Biochemist: The target is a rhodanese-like domain-containing protein from Vulcanisaeta, and the binder is a 64-residue minibinder.

Target sequence: MLGTSDVEIDHVPENAVVIDLRSRSEYEAWHYPGAVNVDVDELVSTAEAMGRDKVYVLYCSRGLSSRWGALELRRLGFKAFSIDINRLRRSS

Starting binder: MTEREYIREIFRQFARIYLYKKSKGEPFTDEDYQEFKFFRNAIRRAGLTEEELKKIFRKVRRQQ

In silico complex, binder last:
Amino acid sequence: MLGTSDVEIDHVPENAVVIDLRSRSEYEAWHYPGAVNVDVDELVSTAEAMGRDKVYVLYCSRGLSSRWGALELRRLGFKAFSIDINRLRRSS
Amino acid sequence: MTEREYIREIFRQFARIYLYKKSKGEPFTDEDYQEFKFFRNAIRRAGLTEEELKKIFRKVRRQQ
Repeated sequence: MLGTSDVEIDHVPENAVVIDLRSRSEYEAWHYPGAVNVDVDELVSTAEAMGRDKVYVLYCSRGLSSRWGALELRRLGFKAFSIDINRLRRSS
Repeated sequence: MTEREYIREIFRQFARIYLYKKSKGEPFTDEDYQEFKFFRNAIRRAGLTEEELKKIFRKVRRQQ
């Protein structure tokens, strides 16, 4: 179907694993409460360790890495979405 | 939009940022480097060839 248009969501679902793909310095300055800072090279291995029964919500500064990362996780069978960081700053 | 079209659009946005910063002499940030690293890995998986990538860069450069 049109899977790529639904990769971008506007809220964090209950019990989602939120992943911050930004640099450590940006994460330390601020991050969505409970988000895990994950290097993009370790995204897949991190999701494999946490399990396929989770929903992953990814964010970064511009949405490029997070949209791409969500697509990569989906190809591997994970439930994954990208969210605009600006929606998260207002909600926290 | 198809997955391949979406991937090409993401790469096009990357090319705009890269070429803009290069043309202005702006330094790349930590976030830029994370996106460069991620893009390298993801492009291989998407099946885009080097020639396709070069065409996208050329097209973006012409539009600046």

What does the site look like?

Structural biologist: A target helix presents hydrophobic Leu64, Trp68 and Leu71. Around them lie positive Arg62, Arg67 and Arg75, and negative Asp39, Asp41 and Glu72. The binder covers this patch with its first two helices. All the structures and binding effects here come from computation rather than measurement.

Biochemist: With asparagine in place of the binder's Glu31 and serine in place of Lys37, does it bind less well?

Structural biologist: Yes, less well, the prediction says. In helix 2, Glu31 hydrogen-bonds to the backbone of target Ser61, and Lys37 forms salt bridges with target Asp39 and Asp41. The variant has no reliable placement, but neutral replacements would forfeit those bridges.

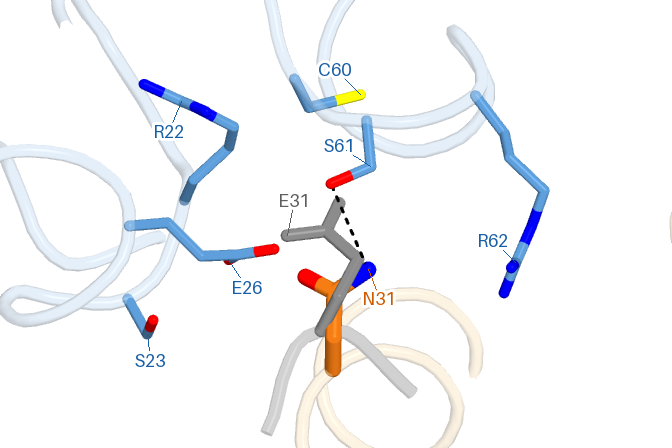
Asparagine (orange) in place of Glu31 (gray), with target residues in blue, including Glu26, Ser61 and Arg62. These views use one predicted model apiece and draw its polar contacts as dashes; the text follows the consensus of the predictions, so the two can differ.

Biochemist: Back on the starting design, which direction does binding move with aspartate in place of Glu31, arginine in place of Glu35 and isoleucine in place of Ala46?

Structural biologist: Downward, as modelled, with no clear pose. In helix 2, Glu35 pairs with target Arg62 and Ala46 touches target Trp68. Arginine facing arginine may repel, though no swap is tested alone.

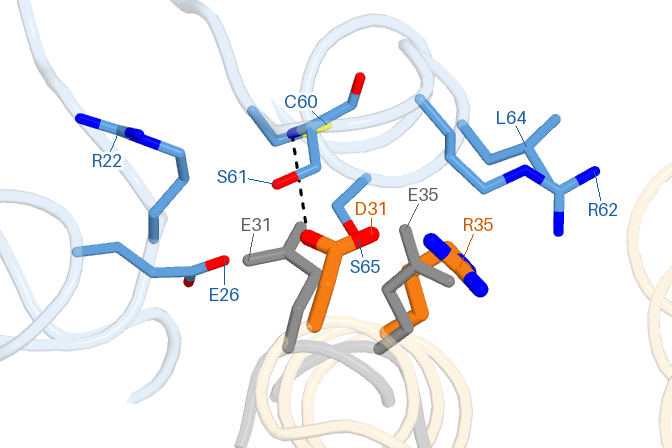
Aspartate in place of Glu31 and arginine in place of Glu35, near target Ser61, Arg62 and Leu64.

Biochemist: How would you classify methionine in place of Leu53: affinity-enhancing, affinity-reducing or neutral?

Structural biologist: Neutral, by prediction. Neither side chain makes steady target contact from this helix 3 position. Some contacts shift elsewhere, but the start remains the running best.

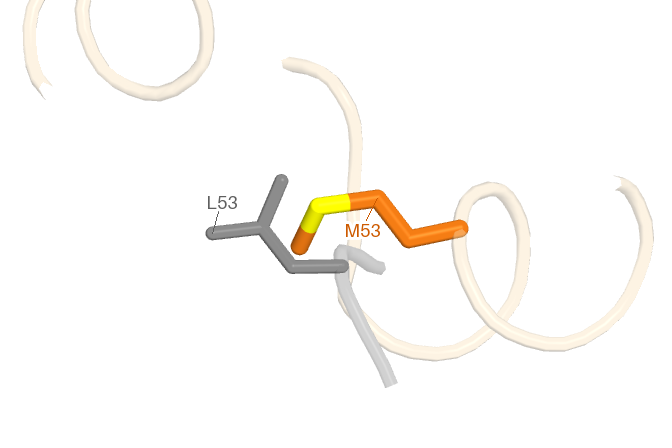
Methionine in place of Leu53, with no target residue close enough to draw.

Biochemist: Does the binder hold on more tightly with aspartate in place of Glu3, glutamate in place of Gln13 and aspartate in place of Glu35?

Structural biologist: Seemingly yes; predicted binding improves, making this the running best. In helix 1, position 13 trades a hydrogen bond with target Arg67 for a salt bridge, while position 3 loses its bridge to target Arg75. Asp35 keeps the pairing with target Arg62, which binder Glu31 now joins. The new charge pairs may outweigh the loss, but the swaps share the credit.

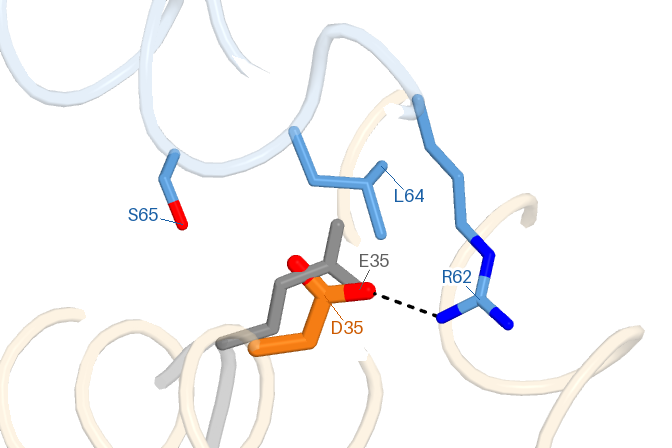
Aspartate in place of Glu35, near target Arg62, Leu64 and Ser65.

Biochemist: What happens with glycine in place of Asp35, alanine in place of Lys37 and aspartate in place of Arg45?

Structural biologist: Computed binding gets much weaker, and the pose is uncertain. The original helix 2 residues pair with target Arg62, Asp39 and Glu72, respectively. Removing those attractions together probably explains it.

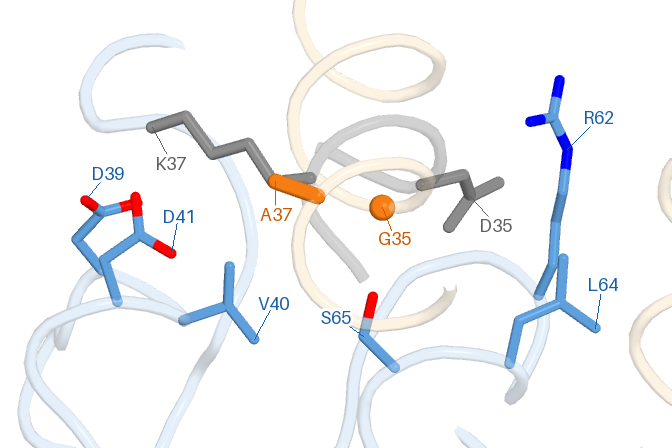
Glycine in place of Asp35 and alanine in place of Lys37, overlaid on the earlier pose near target Asp39 and Arg62.

Biochemist: Does glycine in place of Ile10 bind less well than the running best?

Structural biologist: Yes, it is predicted to. Ile10 reaches from helix 1 to target Leu64 and Arg67. The variant's contacts are unresolved, but glycine offers no side chain for packing and may loosen the helix.

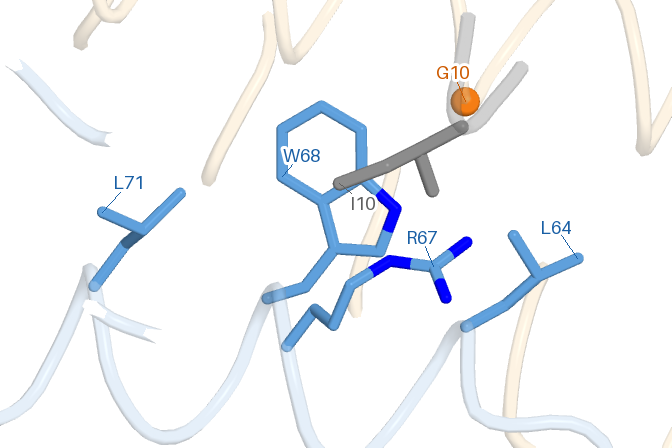
Glycine in place of Ile10, near target Leu64, Arg67 and Trp68.

Biochemist: Which way does binding go with phenylalanine in place of Tyr6 and glutamate in place of both Lys22 and Gln34?

Structural biologist: Sharply downward in the prediction, leaving no dependable pose. Phenylalanine lacks the hydroxyl that lets Tyr6, in helix 1, hydrogen-bond to target Glu8. Gln34 grazes target Asp39, which might repel a glutamate, while Lys22 has no steady contact. Their effects cannot be separated.

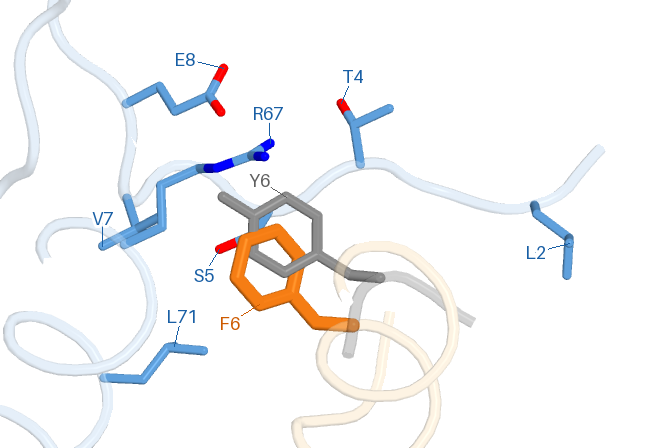
Phenylalanine in place of Tyr6, near target Thr4, Glu8 and Leu71.

Biochemist: Classify leucine in place of both Glu13 and Phe14, with arginine in place of Lys37.

Structural biologist: Affinity-reducing, as computed. Glu13 and Phe14 both lie against target Leu64, and leucine cannot keep Glu13's bridge to target Arg67. Arginine preserves Lys37's charge but changes its shape. Without a trustworthy pose, the cause stays open.

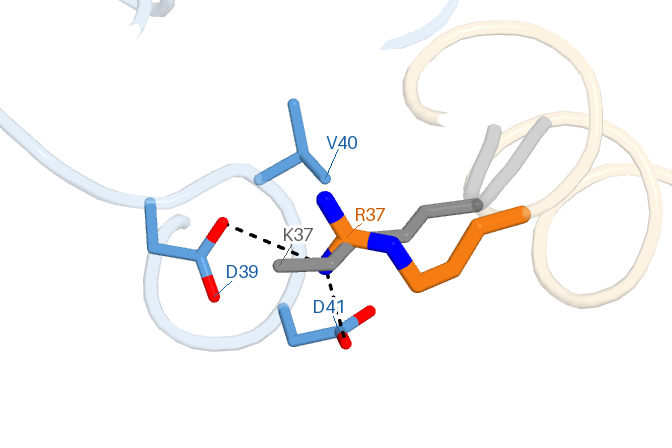
Arginine in place of Lys37, near target Asp39, Val40 and Asp41.

Biochemist: Is the grip tighter with leucine in place of Tyr6 and glutamine in place of Glu13?

Structural biologist: Seemingly not; the modelled grip loosens and the placement is unclear. Giving up both the hydrogen bond to target Glu8 and the salt bridge to target Arg67 could account for that.

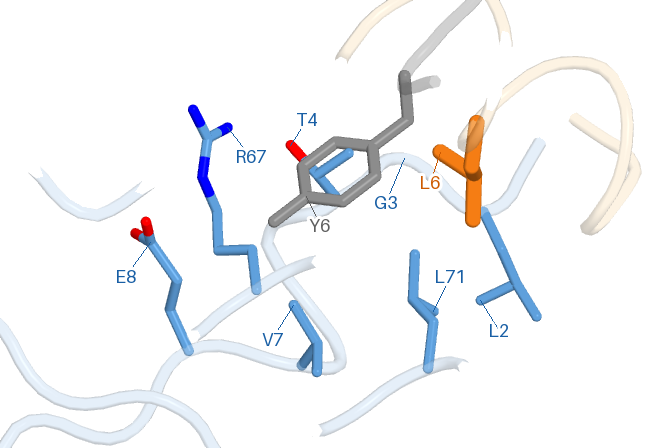
Leucine in place of Tyr6, near target Val7, Glu8 and Leu71.

Biochemist: What happens if we go with tryptophan in place of Tyr6 and phenylalanine in place of Ile10?

Structural biologist: Predicted binding gets far weaker. These positions sit a turn apart, facing target Leu71 and Leu64, respectively. Enlarging both may crowd the interface, though no firm pose confirms it.

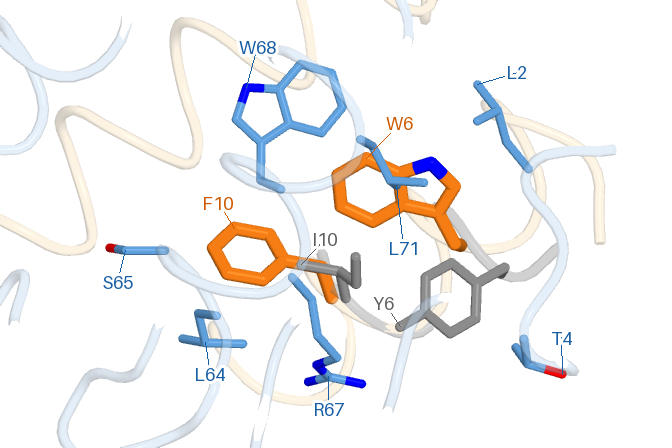
Tryptophan in place of Tyr6 and phenylalanine in place of Ile10, overlaid on the earlier pose near target Leu64, Arg67 and Leu71.

Biochemist: Does it bind less well with valine in place of Ile7 and leucine in place of Ile17?

Structural biologist: Yes, in the model. Along helix 1, Ile7 rests on target Trp68 and Ile17 on target Arg62. The new contacts are uncertain, but shortening one side chain and rebranching the other may spoil the fit.

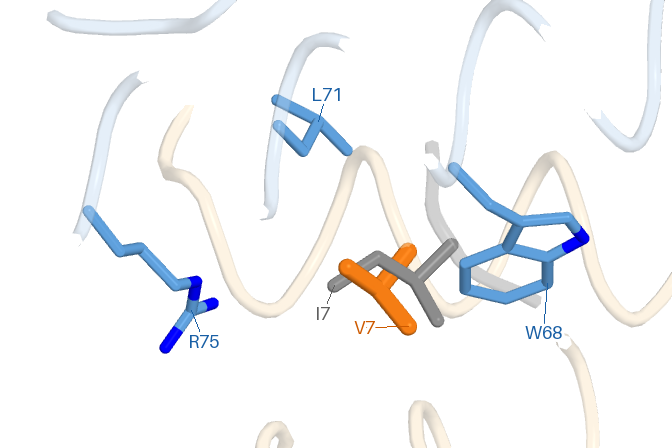
Valine in place of Ile7, near target Trp68, Leu71 and Arg75.

Biochemist: Where does binding move with glutamine in place of Lys21, histidine in place of Lys37 and tryptophan in place of Phe38?

Structural biologist: Far downward, by prediction, with no settled pose. Glutamine removes a positive charge near target Arg62, which ought to help. However, histidine probably weakens the pairing with target Asp39, and tryptophan may overfill Phe38's space against target Leu64, Ser65 and Trp68.

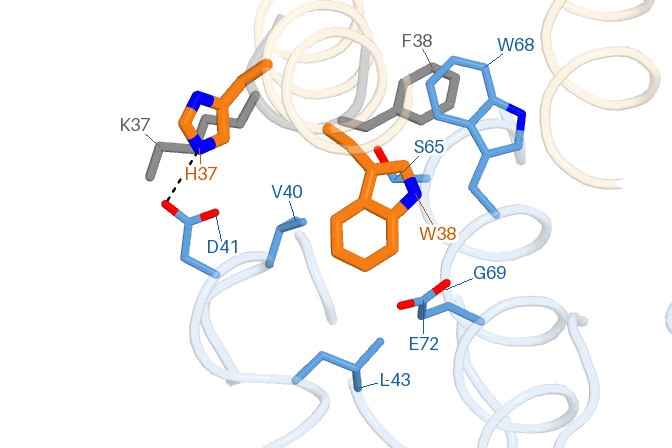
Tryptophan in place of Phe38 and histidine in place of Lys37, near target Val40, Ser65 and Trp68.

Biochemist: How do you classify phenylalanine in place of Ile7?

Structural biologist: Affinity-enhancing in the prediction, so it becomes the running best. The ring keeps isoleucine's contact with target Trp68 and also reaches target Leu71, plausibly covering the hydrophobic patch better. Binder Ile10 now meets that tryptophan too, and binder Asp30 hydrogen-bonds to target Ser25.

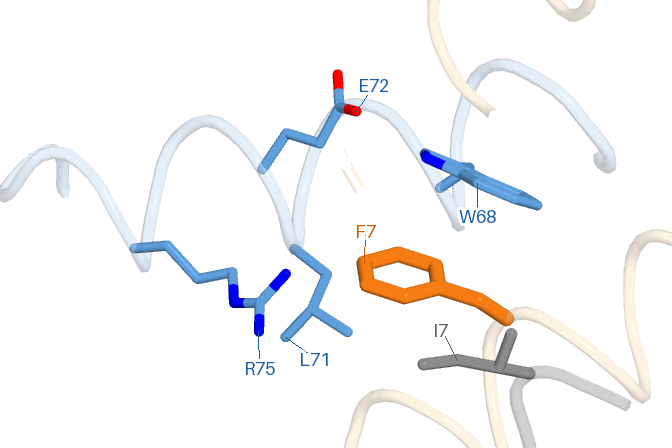
Phenylalanine in place of Ile7, near target Trp68 and Leu71.

Biochemist: Does it hold more tightly with leucine in place of Tyr6, isoleucine in place of Asn41 and threonine in place of Ile56?

Structural biologist: Seemingly not; its computed grip loosens. Leu6 keeps contact with target Leu71 but loses target Val7, and binder Phe7 slips off that Leu71. Position 41 only skims the target before and after, and 56 has no steady contact. Thinner packing along helix 1 may be responsible.

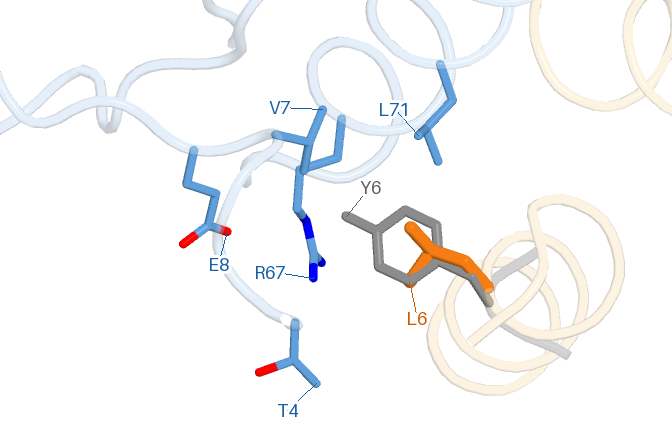
Leucine in place of Tyr6, near target Thr4, Val7 and Leu71.

Biochemist: What happens with aspartate in place of Phe38?

Structural biologist: Binding is expected to get much weaker, and no convincing pose emerges. Phe38 nestles among target Val40, Ser65, Trp68 and Gly69. Aspartate would likely leave a gap and bury a charge.

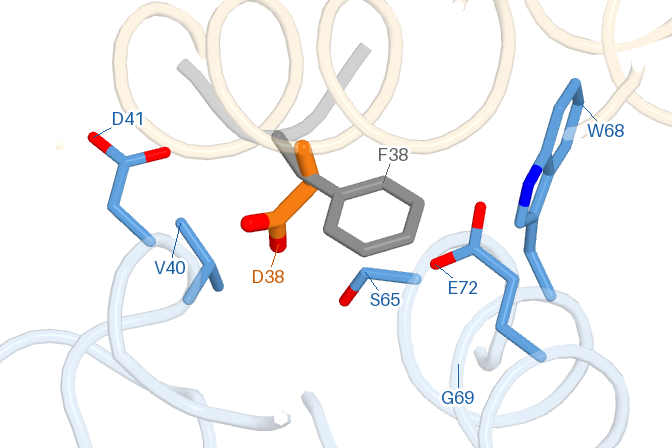
Aspartate in place of Phe38, overlaid on the earlier pose near target Val40, Ser65 and Trp68.

Biochemist: Is binding poorer with leucine in place of Ala42 and valine in place of Ile43?

Structural biologist: Yes, far poorer, as modelled. In helix 2, Ala42 sits against target Trp68, which Ile43 only brushes. Leucine may not fit there, but the swaps come together and the variant cannot be placed reliably.

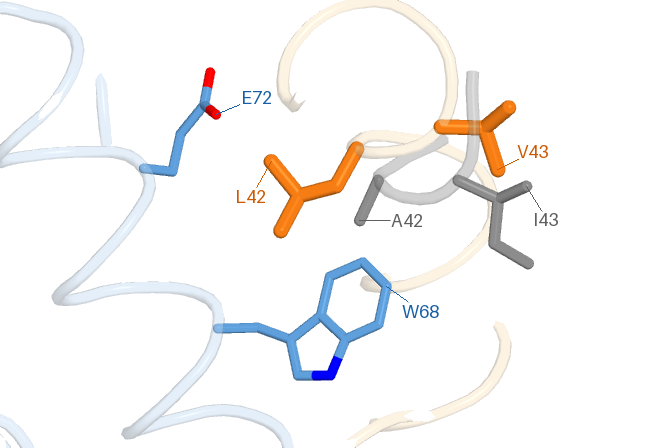
Leucine in place of Ala42 and valine in place of Ile43, near target Trp68 and Glu72.

Biochemist: Which direction does it take with valine in place of the binder's Met1, aspartate in place of Ile10 and lysine in place of Arg40?

Structural biologist: Steeply downward, as computed, with the pose unresolved. Met1 and Arg40 hardly engage the target, whereas Ile10 lies against target Leu64, Arg67 and Trp68. A charge in that largely hydrophobic spot is the likeliest cause.

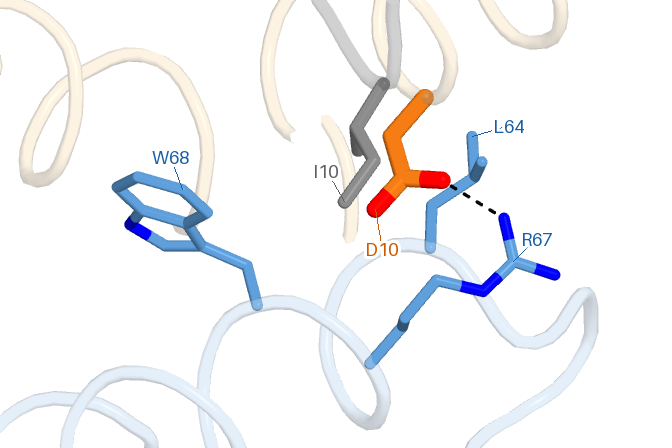
Aspartate in place of Ile10, near target Leu64, Arg67 and Trp68.

Biochemist: Classify glycine in place of Ile10, now that the running best carries Phe7.

Structural biologist: Again predicted to be affinity-reducing. In this trial the binder has a pose, but glycine only grazes target Leu64 and Trp68 and loses target Arg67. That supports a packing role for isoleucine.

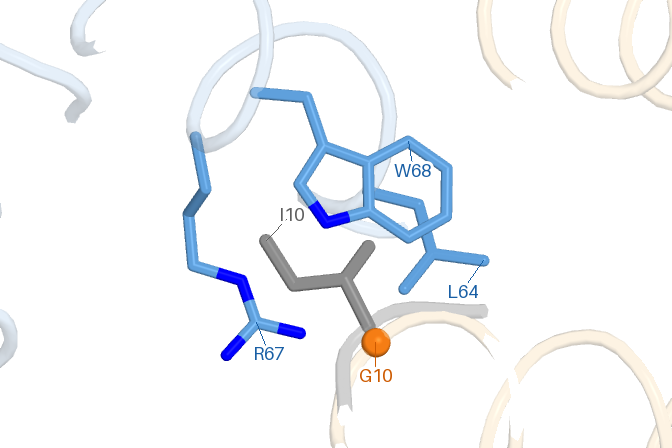
Glycine in place of Ile10, beside target Leu64, Arg67 and Trp68.

Biochemist: Does the binder hold on more tightly with leucine in place of its Met1 and phenylalanine in place of Tyr6?

Structural biologist: Seemingly yes, far more tightly by prediction, and both swaps are kept. Leu1, in a loop, touches the target only lightly, as methionine does. Phe6 keeps target Leu71 and exchanges target Val7 for Thr4, Arg67 and Trp68, although binder Phe7 loses that leucine. The less polar ring may settle better into the patch, but neither swap is isolated. Phe6 also appears in the much poorer trial with Glu22 and Glu34, so context seems to matter.

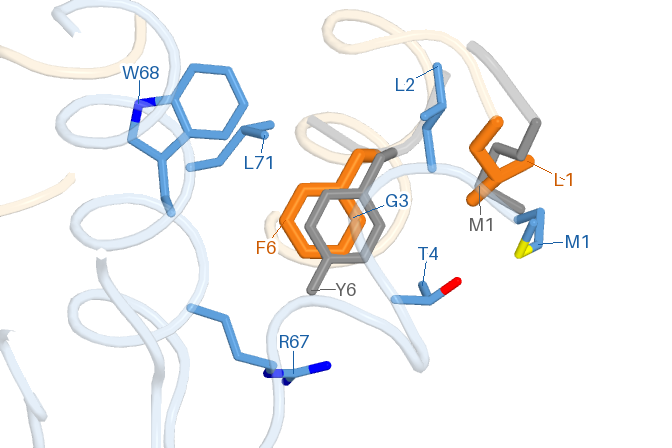
Phenylalanine in place of Tyr6 and leucine in place of binder Met1, near target Thr4, Arg67, Trp68 and Leu71.

Biochemist: Which design is best overall?

Structural biologist: That one, predicted to bind far better than the start, with a confidently modelled interface. It carries forward Leu1, Asp3, Phe6, Phe7, Glu13 and Asp35.

Final binder: LTDREFFREIFREFARIYLYKKSKGEPFTDEDYQDFKFFRNAIRRAGLTEEELKKIFRKVRRQQ

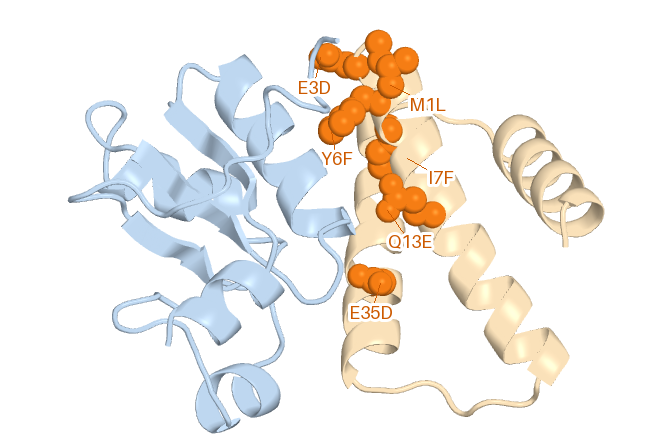
The final complex, with the target pale blue, the binder pale orange and side chains that differ from the start as orange spheres.

Biochemist: So what does this target want from a binder?

Structural biologist: The predictions favor a hydrophobic center, with binder Phe6, Phe7, Ile10 and Phe38 covering target Leu64, Trp68 and Leu71. Single swaps support a ring at 7, isoleucine over glycine at 10 and phenylalanine over aspartate at 38.

Around that center they favor complementary charges. In the final model, binder Glu31, Asp32 and Asp35 pair with target Arg62, Glu13 with target Arg67, and Asp3 with target Arg75. Binder Lys37 and Arg45 meet target Asp39 and Glu72.

They disfavor hollowing out or charging the center, and removing or reversing the surrounding charges. More tentatively, since the evidence comes from combined swaps, they disfavor leucine at 6 and extra bulk in the form of tryptophan at 6 or 38, phenylalanine at 10 or leucine at 42.